# Fitting a nanobody to a Bacteroidales sorting domain

How does a binder cover an oily surface that has charged residues beside it? This site, formed mostly by beta strands, mixes methionine, leucine and tyrosine with acidic and basic side chains. Burying the nonpolar groups is generally favorable, but any charge stripped of water needs a new partner.

The target is a secretion system C-terminal sorting domain-containing protein from a Bacteroidales bacterium, possibly just one domain of it. All structures and outcomes here are computed predictions, and none is measured.

Target sequence: MKKLKSGSSTSKGSTNSKSDAEETNSNSATLEQNTPNPFTQKTEIRFFIPEAFSHAMIYIYNMRGMQIKSISIPEKGYGTITINGSDLQAGMYLYTLIVDGKEVDTKRMILTQ

Starting nanobody: QVQLVESGGGLVQAGGSLRLSCAASGRTSRAHFMGWFRQAPGKEREFVAVVVLRESTPDYAHSVKGRFTISRDNAKNTVYLQMNSLKPEDTAVYYCAVVGLVPIPQFKVYWGQGTQVTVSS

Predicted complex (target, then binder):
Amino acid sequence: MKKLKSGSSTSKGSTNSKSDAEETNSNSATLEQNTPNPFTQKTEIRFFIPEAFSHAMIYIYNMRGMQIKSISIPEKGYGTITINGSDLQAGMYLYTLIVDGKEVDTKRMILTQ
Amino acid sequence: QVQLVESGGGLVQAGGSLRLSCAASGRTSRAHFMGWFRQAPGKEREFVAVVVLRESTPDYAHSVKGRFTISRDNAKNTVYLQMNSLKPEDTAVYYCAVVGLVPIPQFKVYWGQGTQVTVSS
């Protein structure tokens, strides 16, 4: 999968957003590490969804393996979702990007109090 | 399925150091993360440290950052937790965890049986 392709002005929040590993193409979905991480109140998850895909979701799991959030991503291109820590207990969580039924990437995020 | 064996716990004076080891065996090729959690009596299990297996990128709980270091021996499917400047509040059972996905969208965490760390004042 390729890195993010620049083309959307709606990016928010991240200062270490990636680098385009140079040969990004628009056929590859991507998922970034949440920023800030660790976080105390809010964090942002940035991603890219190619136009060719029909259905994208981000799922969040706790360390017991329970899916605690499911987030539909209706728009294509670059996007951002915000996770509010006040809805969650402190700890480690996983979030995964699923596009057209296939896992694109899975990352962890750390909520501190 | 994965089996985890922790070792290295024990009794140590405040300010001292311990090194924990966690050896993983079984189907570890799908694991994304390995890490350490701890549980003090009467408290919930809390995150301590984790490493992303593919990139060896560590994350730490705020309470241990700067004092604890997680590392991995790639050749042995083993992670270590070097615990320095130990405090009585670090007293807990320390559990190793392996985190991975088996067929999407399932998600599994495998836990060791734990090793006791006791820090005396």

Residues are numbered sequentially along each chain, without an antibody numbering scheme. Each variant is built on the running best, initially the starting nanobody, and compared with it.

## CDR1 and CDR2 against the target's strands

Claim: the F33T and T57E variant and the running best are predicted to bind about equally. True or false?

Result: False; predicted binding is far worse. In the running best, the binder's CDR1 residue Phe33 lies against the target's Met92, Leu94, Thr106, Lys107 and Arg108, while Thr57 in CDR2 only grazes that arginine. The variant cannot be placed reliably, so its contacts are unknown. Threonine would cover much less surface than an aromatic ring, though either replacement could be responsible.

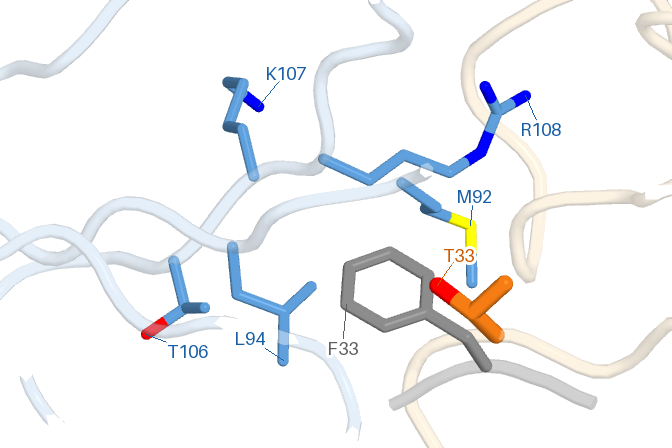
F33T is shown with the target's Met92, Leu94, Thr106, Lys107 and Arg108, with the old side chain gray, the new one orange and target residues blue. These views use one predicted model apiece and draw its polar contacts as dashes; a bond that most other predictions lack is treated as absent in the text.

What is D59H likely to do to binding?

Result: Likely diminish it greatly. The binder's Asp59, in CDR2, forms a salt bridge with the target's Arg108, hydrogen-bonds to its Asn37 and rests against its Ile110. With histidine, no dependable complex emerges. The bulkier, mostly neutral ring cannot supply a negative charge, which suggests that pairing with the arginine matters.

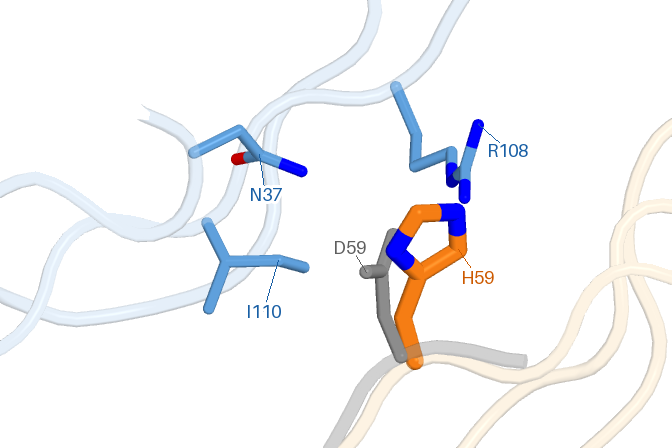
D59H is overlaid on the earlier pose, beside the target's Asn37, Arg108 and Ile110.

Categorise F33Y with L101F: is the pair predicted to be affinity-enhancing, affinity-reducing or affinity-neutral?

Result: Strongly affinity-reducing, by prediction. Tyrosine adds a hydroxyl to the binder's ring at position 33, and phenylalanine enlarges Leu101, a CDR3 residue that leans on the target's Glu103. Either could crowd the interface, but the variant's position is too uncertain to tell.

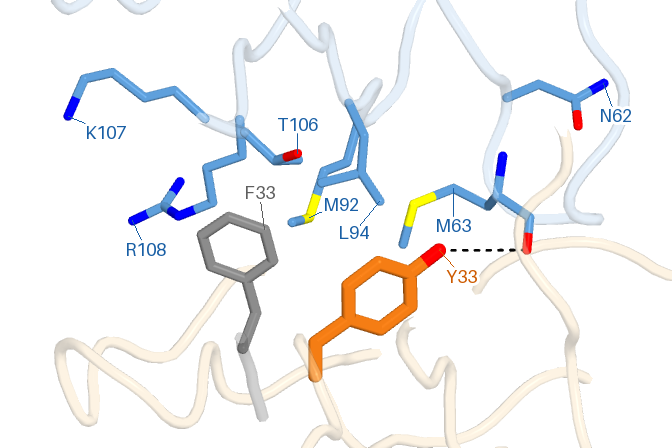
F33Y is shown among target residues including Met63, Met92, Leu94 and Arg108.

Does F33Y alone make the predicted association less stable?

Result: Yes, it becomes less stable, though the drop is smaller than with L101F included. Again the binder has no well-defined placement. The hydroxyl may lack room or a hydrogen-bond partner near the target's Met92 and Leu94, so this patch appears to prefer the unadorned ring.

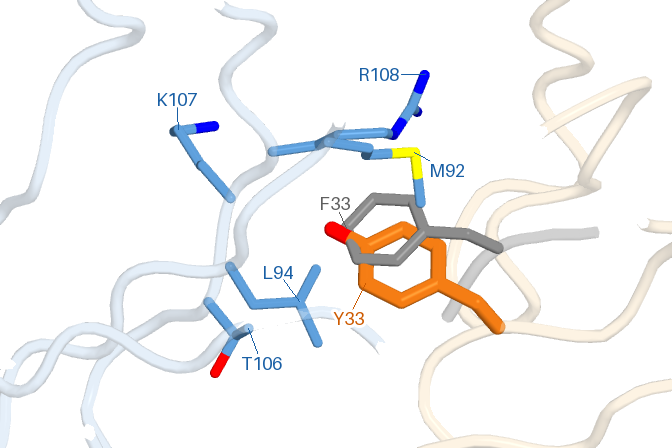
F33Y is shown with the target's Met92, Leu94, Thr106, Lys107 and Arg108.

## Around the target's methionines and Arg108

True or false: with T57N, V99E and L101R, the binder is no longer predicted to bind as well as the running best.

Result: True, it is expected to bind far less well, and its pose is unresolved. The binder's Val99, in CDR3, ordinarily nestles against the target's Met63 and Leu94, where glutamate would put a charge into nonpolar surroundings. The binder's Arg101 might in principle pair with the target's Glu103, but any such benefit does not rescue the combination.

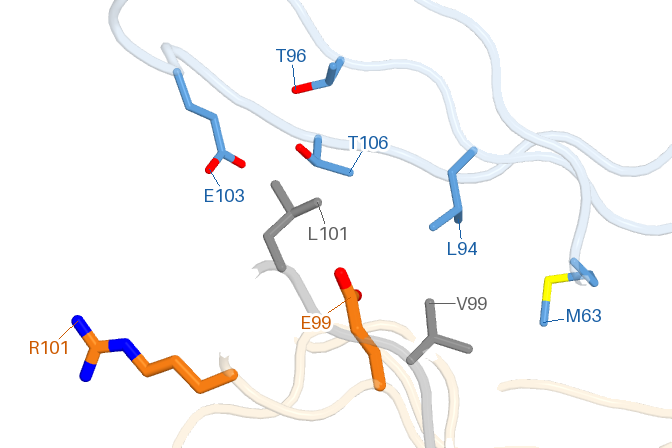
V99E and L101R are overlaid on the earlier pose, near target residues including Met63, Leu94 and Glu103.

Claim: the variant with only T57N and the running best are predicted to bind about equally. True or false?

Result: True, about equally. The binder's Asn57 brushes the target's Arg108 just as threonine does, so this marginal contact seems to accept either small polar residue. The previous loss therefore probably comes from one or both CDR3 replacements. T57N is not kept.

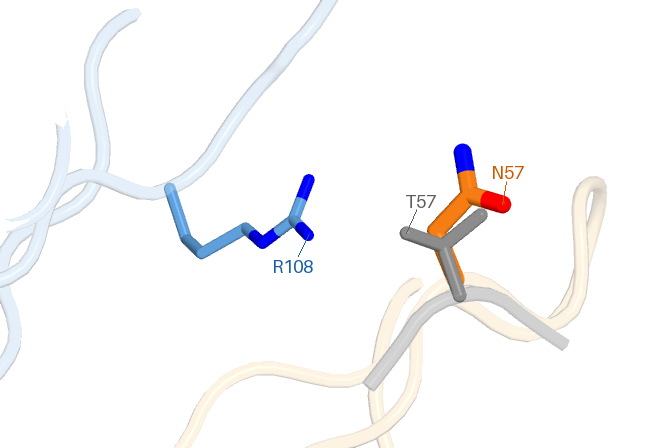
T57N is shown beside the target's Arg108.

What are H32T and V50Y together likely to do to binding?

Result: Likely diminish it sharply. The binder's His32, in CDR1, only skims the target's Glu103 and Thr106, whereas Val50 in CDR2 sits against its Met92. A tyrosine may be too large for the valine's space, but with two replacements and no trustworthy pose, that remains a guess.

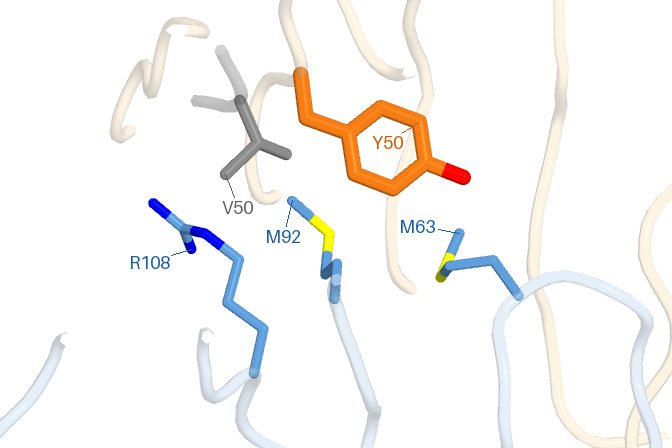
V50Y is shown with the target's Met63, Met92 and Arg108.

Categorise T57W with V109L: is the pair predicted to be affinity-enhancing, affinity-reducing or affinity-neutral?

Result: The prediction is affinity-reducing, by a wide margin. Tryptophan puts a large ring where the binder hardly meets the target's Arg108. Leucine lengthens the binder's Val109, a CDR3 residue touching the target's Met63. Extra bulk at either place might explain why the variant finds no settled position.

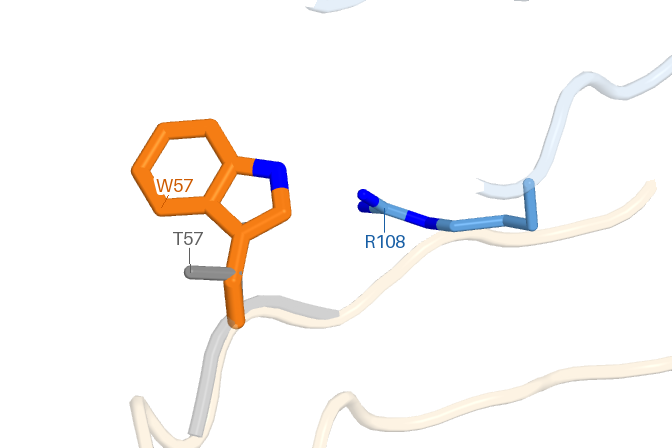
T57W is overlaid on the earlier pose, next to the target's Arg108.

Do F33L and V109F make the predicted association less stable?

Result: Yes, much less stable, with no convincing bound arrangement. The binder gives up its flat ring over the target's Met92 and Leu94 and acquires one at the position facing Met63. Both new residues are hydrophobic, so shape seems to matter as well as oiliness, although their effects cannot be separated.

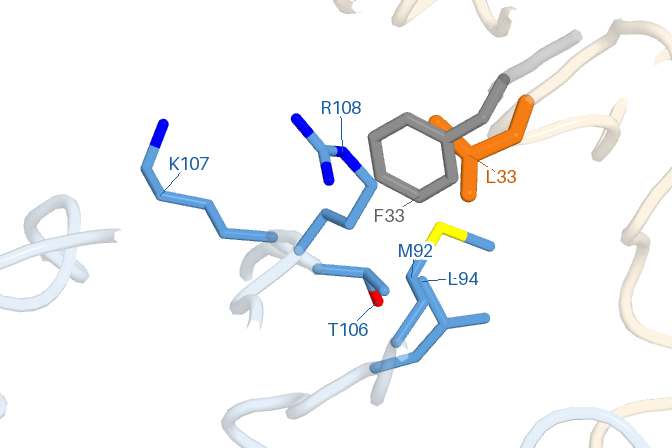
F33L is shown with the target's Met92, Leu94, Thr106, Lys107 and Arg108.

## The loops near the target's Tyr61, Asp105 and Arg108

True or false: with H32K and F107V, the binder is no longer predicted to bind as well as the running best.

Result: False; predicted binding is better. Where histidine makes only glancing contact, the binder's Lys32 forms salt bridges with the target's Glu103 and Asp105 and lies along its Thr106. In CDR3, Val107 keeps the phenylalanine's contacts with the target's Tyr61 and Leu94. Charge pairing is a plausible source of the gain, but neither replacement is tested alone. Both enter the running best.

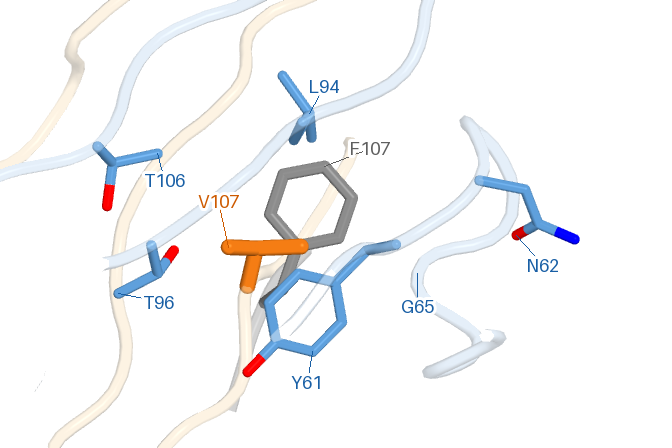
F107V is shown among target residues including Tyr61, Leu94 and Thr96.

Claim: the P58T variant and the running best are predicted to bind about equally. True or false?

Result: False; the variant is predicted to bind better. The binder's Pro58, in CDR2, has no consistent target contact, and threonine only just reaches the target's Arg108. Meanwhile the binder's Leu101 loses a contact with the target's Thr106. These changes do not explain the gain, though removing proline may relax the backbone beside the binder's Asp59. P58T is carried forward.

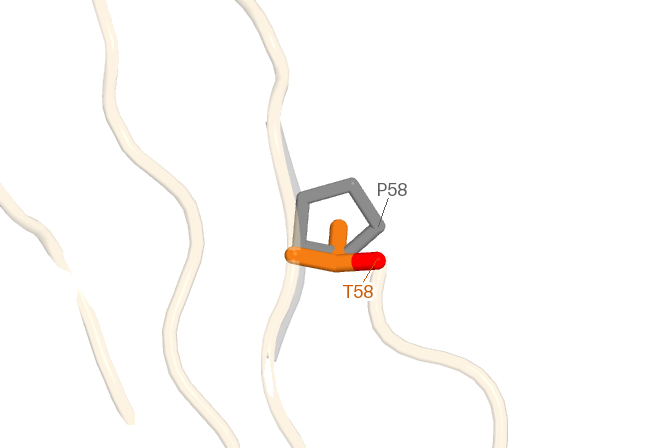
P58T is shown with no target residue close enough to be drawn.

What are A31I, G100Q and Q106N together likely to do to binding?

Result: Likely enhance it greatly. In CDR3, the binder's Gln106 barely reaches the target's Tyr61, but the shorter Asn106 both hydrogen-bonds to it and rests against it. The binder's positions 31 in CDR1 and 100 in CDR3 have no steady target contact before or after.

Elsewhere, the binder's Trp111 gains a hydrogen bond to the backbone of the target's Met63. The binder's Lys32 gains one to the backbone of the target's Thr106, while giving up its packing there and its salt bridge to Glu103. The binder's Leu101 moves from the target's Glu103 to Thr106. The loops may be seating better overall, and no single replacement can take the credit. All three join the running best.

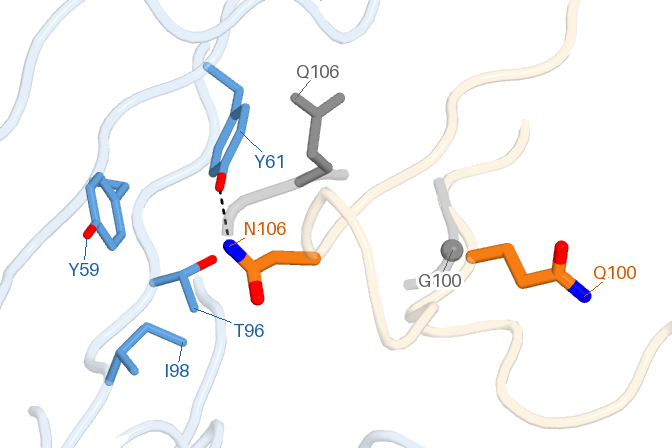
Q106N and G100Q are shown with the old binder overlaid on the new pose, near the target's Tyr59, Tyr61, Thr96 and Ile98.

## CDR3 and position 57 of CDR2

Categorise V109E: is it predicted to be affinity-enhancing, affinity-reducing or affinity-neutral?

Result: Heavily affinity-reducing in the prediction, which leaves the pose uncertain. The binder's Val109 offers the target's Met63 a compact nonpolar surface. Glutamate is longer and charged, and methionine cannot compensate for its lost water. Together with the leucine and phenylalanine variants, this suggests a place suited to a small hydrophobic residue.

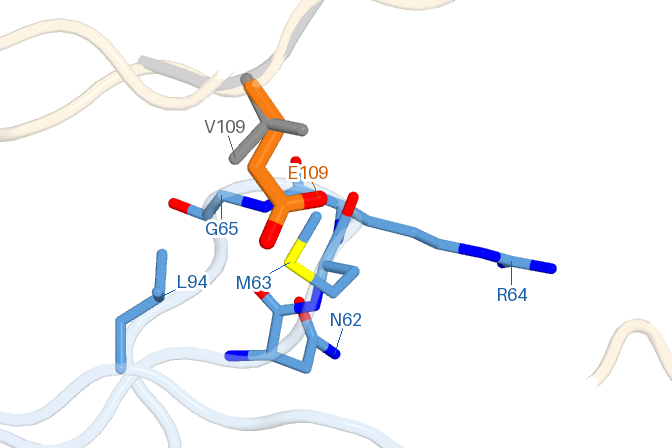
V109E is overlaid on the earlier pose, near target residues including Met63, Arg64 and Leu94.

Do T57R and P103S make the predicted association less stable?

Result: Yes, far less stable. The binder's Arg57 brings positive charge close to the target's Lys107 and Arg108, where repulsion is expected. Its CDR3 position 103 has no lasting target contact as proline or serine. Even so, the binder's Lys32 trades its bonds to the target's Asp105 and Thr106 backbone for a salt bridge to Glu103, and the binder's Val50 loses touch with the target's Met92. This variant alone cannot apportion the loss.

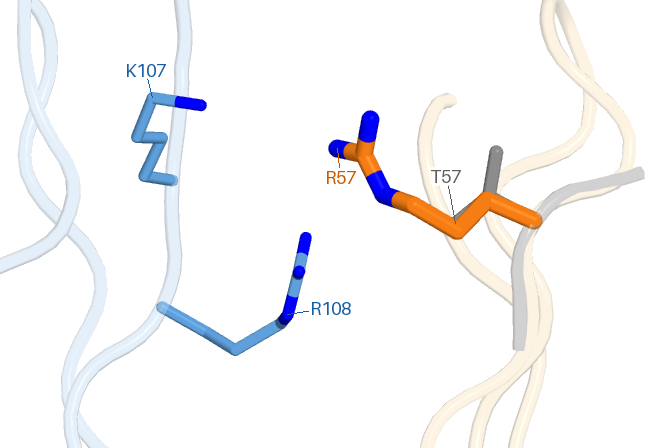
T57R is shown with the old binder overlaid on the new pose, beside the target's Lys107 and Arg108.

True or false: with P103S alone, the binder is no longer predicted to bind as well as the running best.

Result: True, predicted binding is far weaker even without Arg57. The binder's Ser103 still makes no steady target contact, yet its Lys32 undergoes the same switch. The binder's Leu101 slips from the target's Thr106 to Glu103, and its Ile104 meets the target's Ile98. Proline restricts the backbone, so it may hold CDR3 in a shape that supports contacts elsewhere.

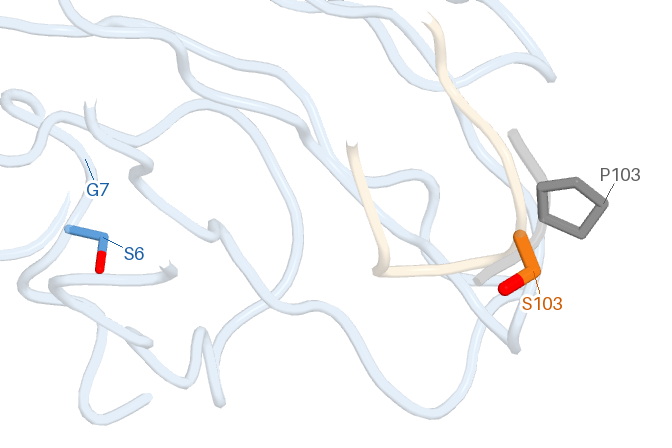
P103S is shown with the target's Ser6 and Gly7.

Claim: the T57V and V99I variant and the running best are predicted to bind about equally. True or false?

Result: False; predicted binding is far worse, and no reliable pose is found. Valine removes the binder's hydroxyl near the target's Arg108, while isoleucine adds one carbon at the position facing the target's Met63 and Leu94. That space may be tight, but neither replacement is isolated.

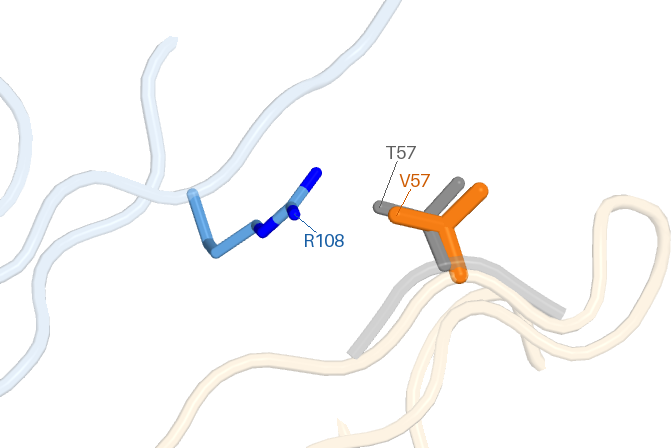
T57V is overlaid on the earlier pose, beside the target's Arg108.

## The whole interface

The best design carries A31I, H32K, P58T, G100Q, Q106N and F107V. It has a confidently modelled interface and is predicted to bind far better than the starting nanobody.

Final nanobody: QVQLVESGGGLVQAGGSLRLSCAASGRTSRIKFMGWFRQAPGKEREFVAVVVLRESTTDYAHSVKGRFTISRDNAKNTVYLQMNSLKPEDTAVYYCAVVQLVPIPNVKVYWGQGTQVTVSS

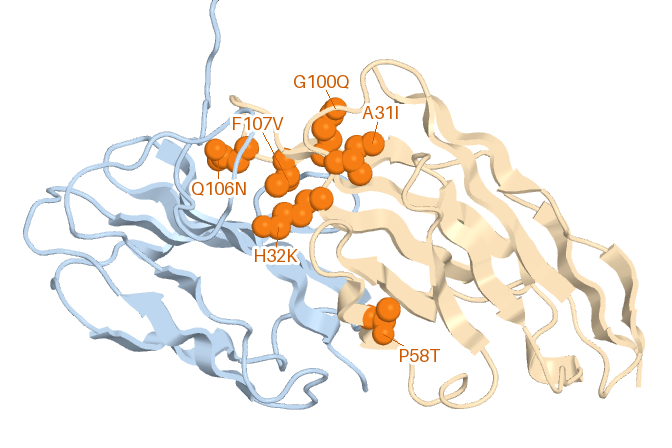
The final complex shows the target in pale blue and the binder in pale orange, with side chains that differ from the start as orange spheres.

The predictions favor a closely fitted nonpolar center. The binder's Phe33 covers the target's Leu94 and the stretch from Thr106 to Arg108. Binder valines at 50, 99, 107 and 109, with framework Phe37 and Phe47, cover the target's Met63, Met92 and Leu94.

Around that center, they favor complementary charges: the binder's Asp59 with the target's Arg108, Lys32 with the target's Asp105, and Arg30 with the target's Glu103. The best design also hydrogen-bonds to the target's Tyr61 through Asn106 and the Pro105 backbone, and to the target's Met63 backbone through Trp111. The binder's loops do best with threonine at 58 and proline at 103, perhaps for reasons of shape.

Single replacements argue against tyrosine at binder position 33, histidine at 59, serine at 103 and glutamate at 109. Combined replacements suggest, less firmly, avoiding larger side chains at 50, 99 and 109, charge at 99, and positive charge beside the target's Lys107 and Arg108.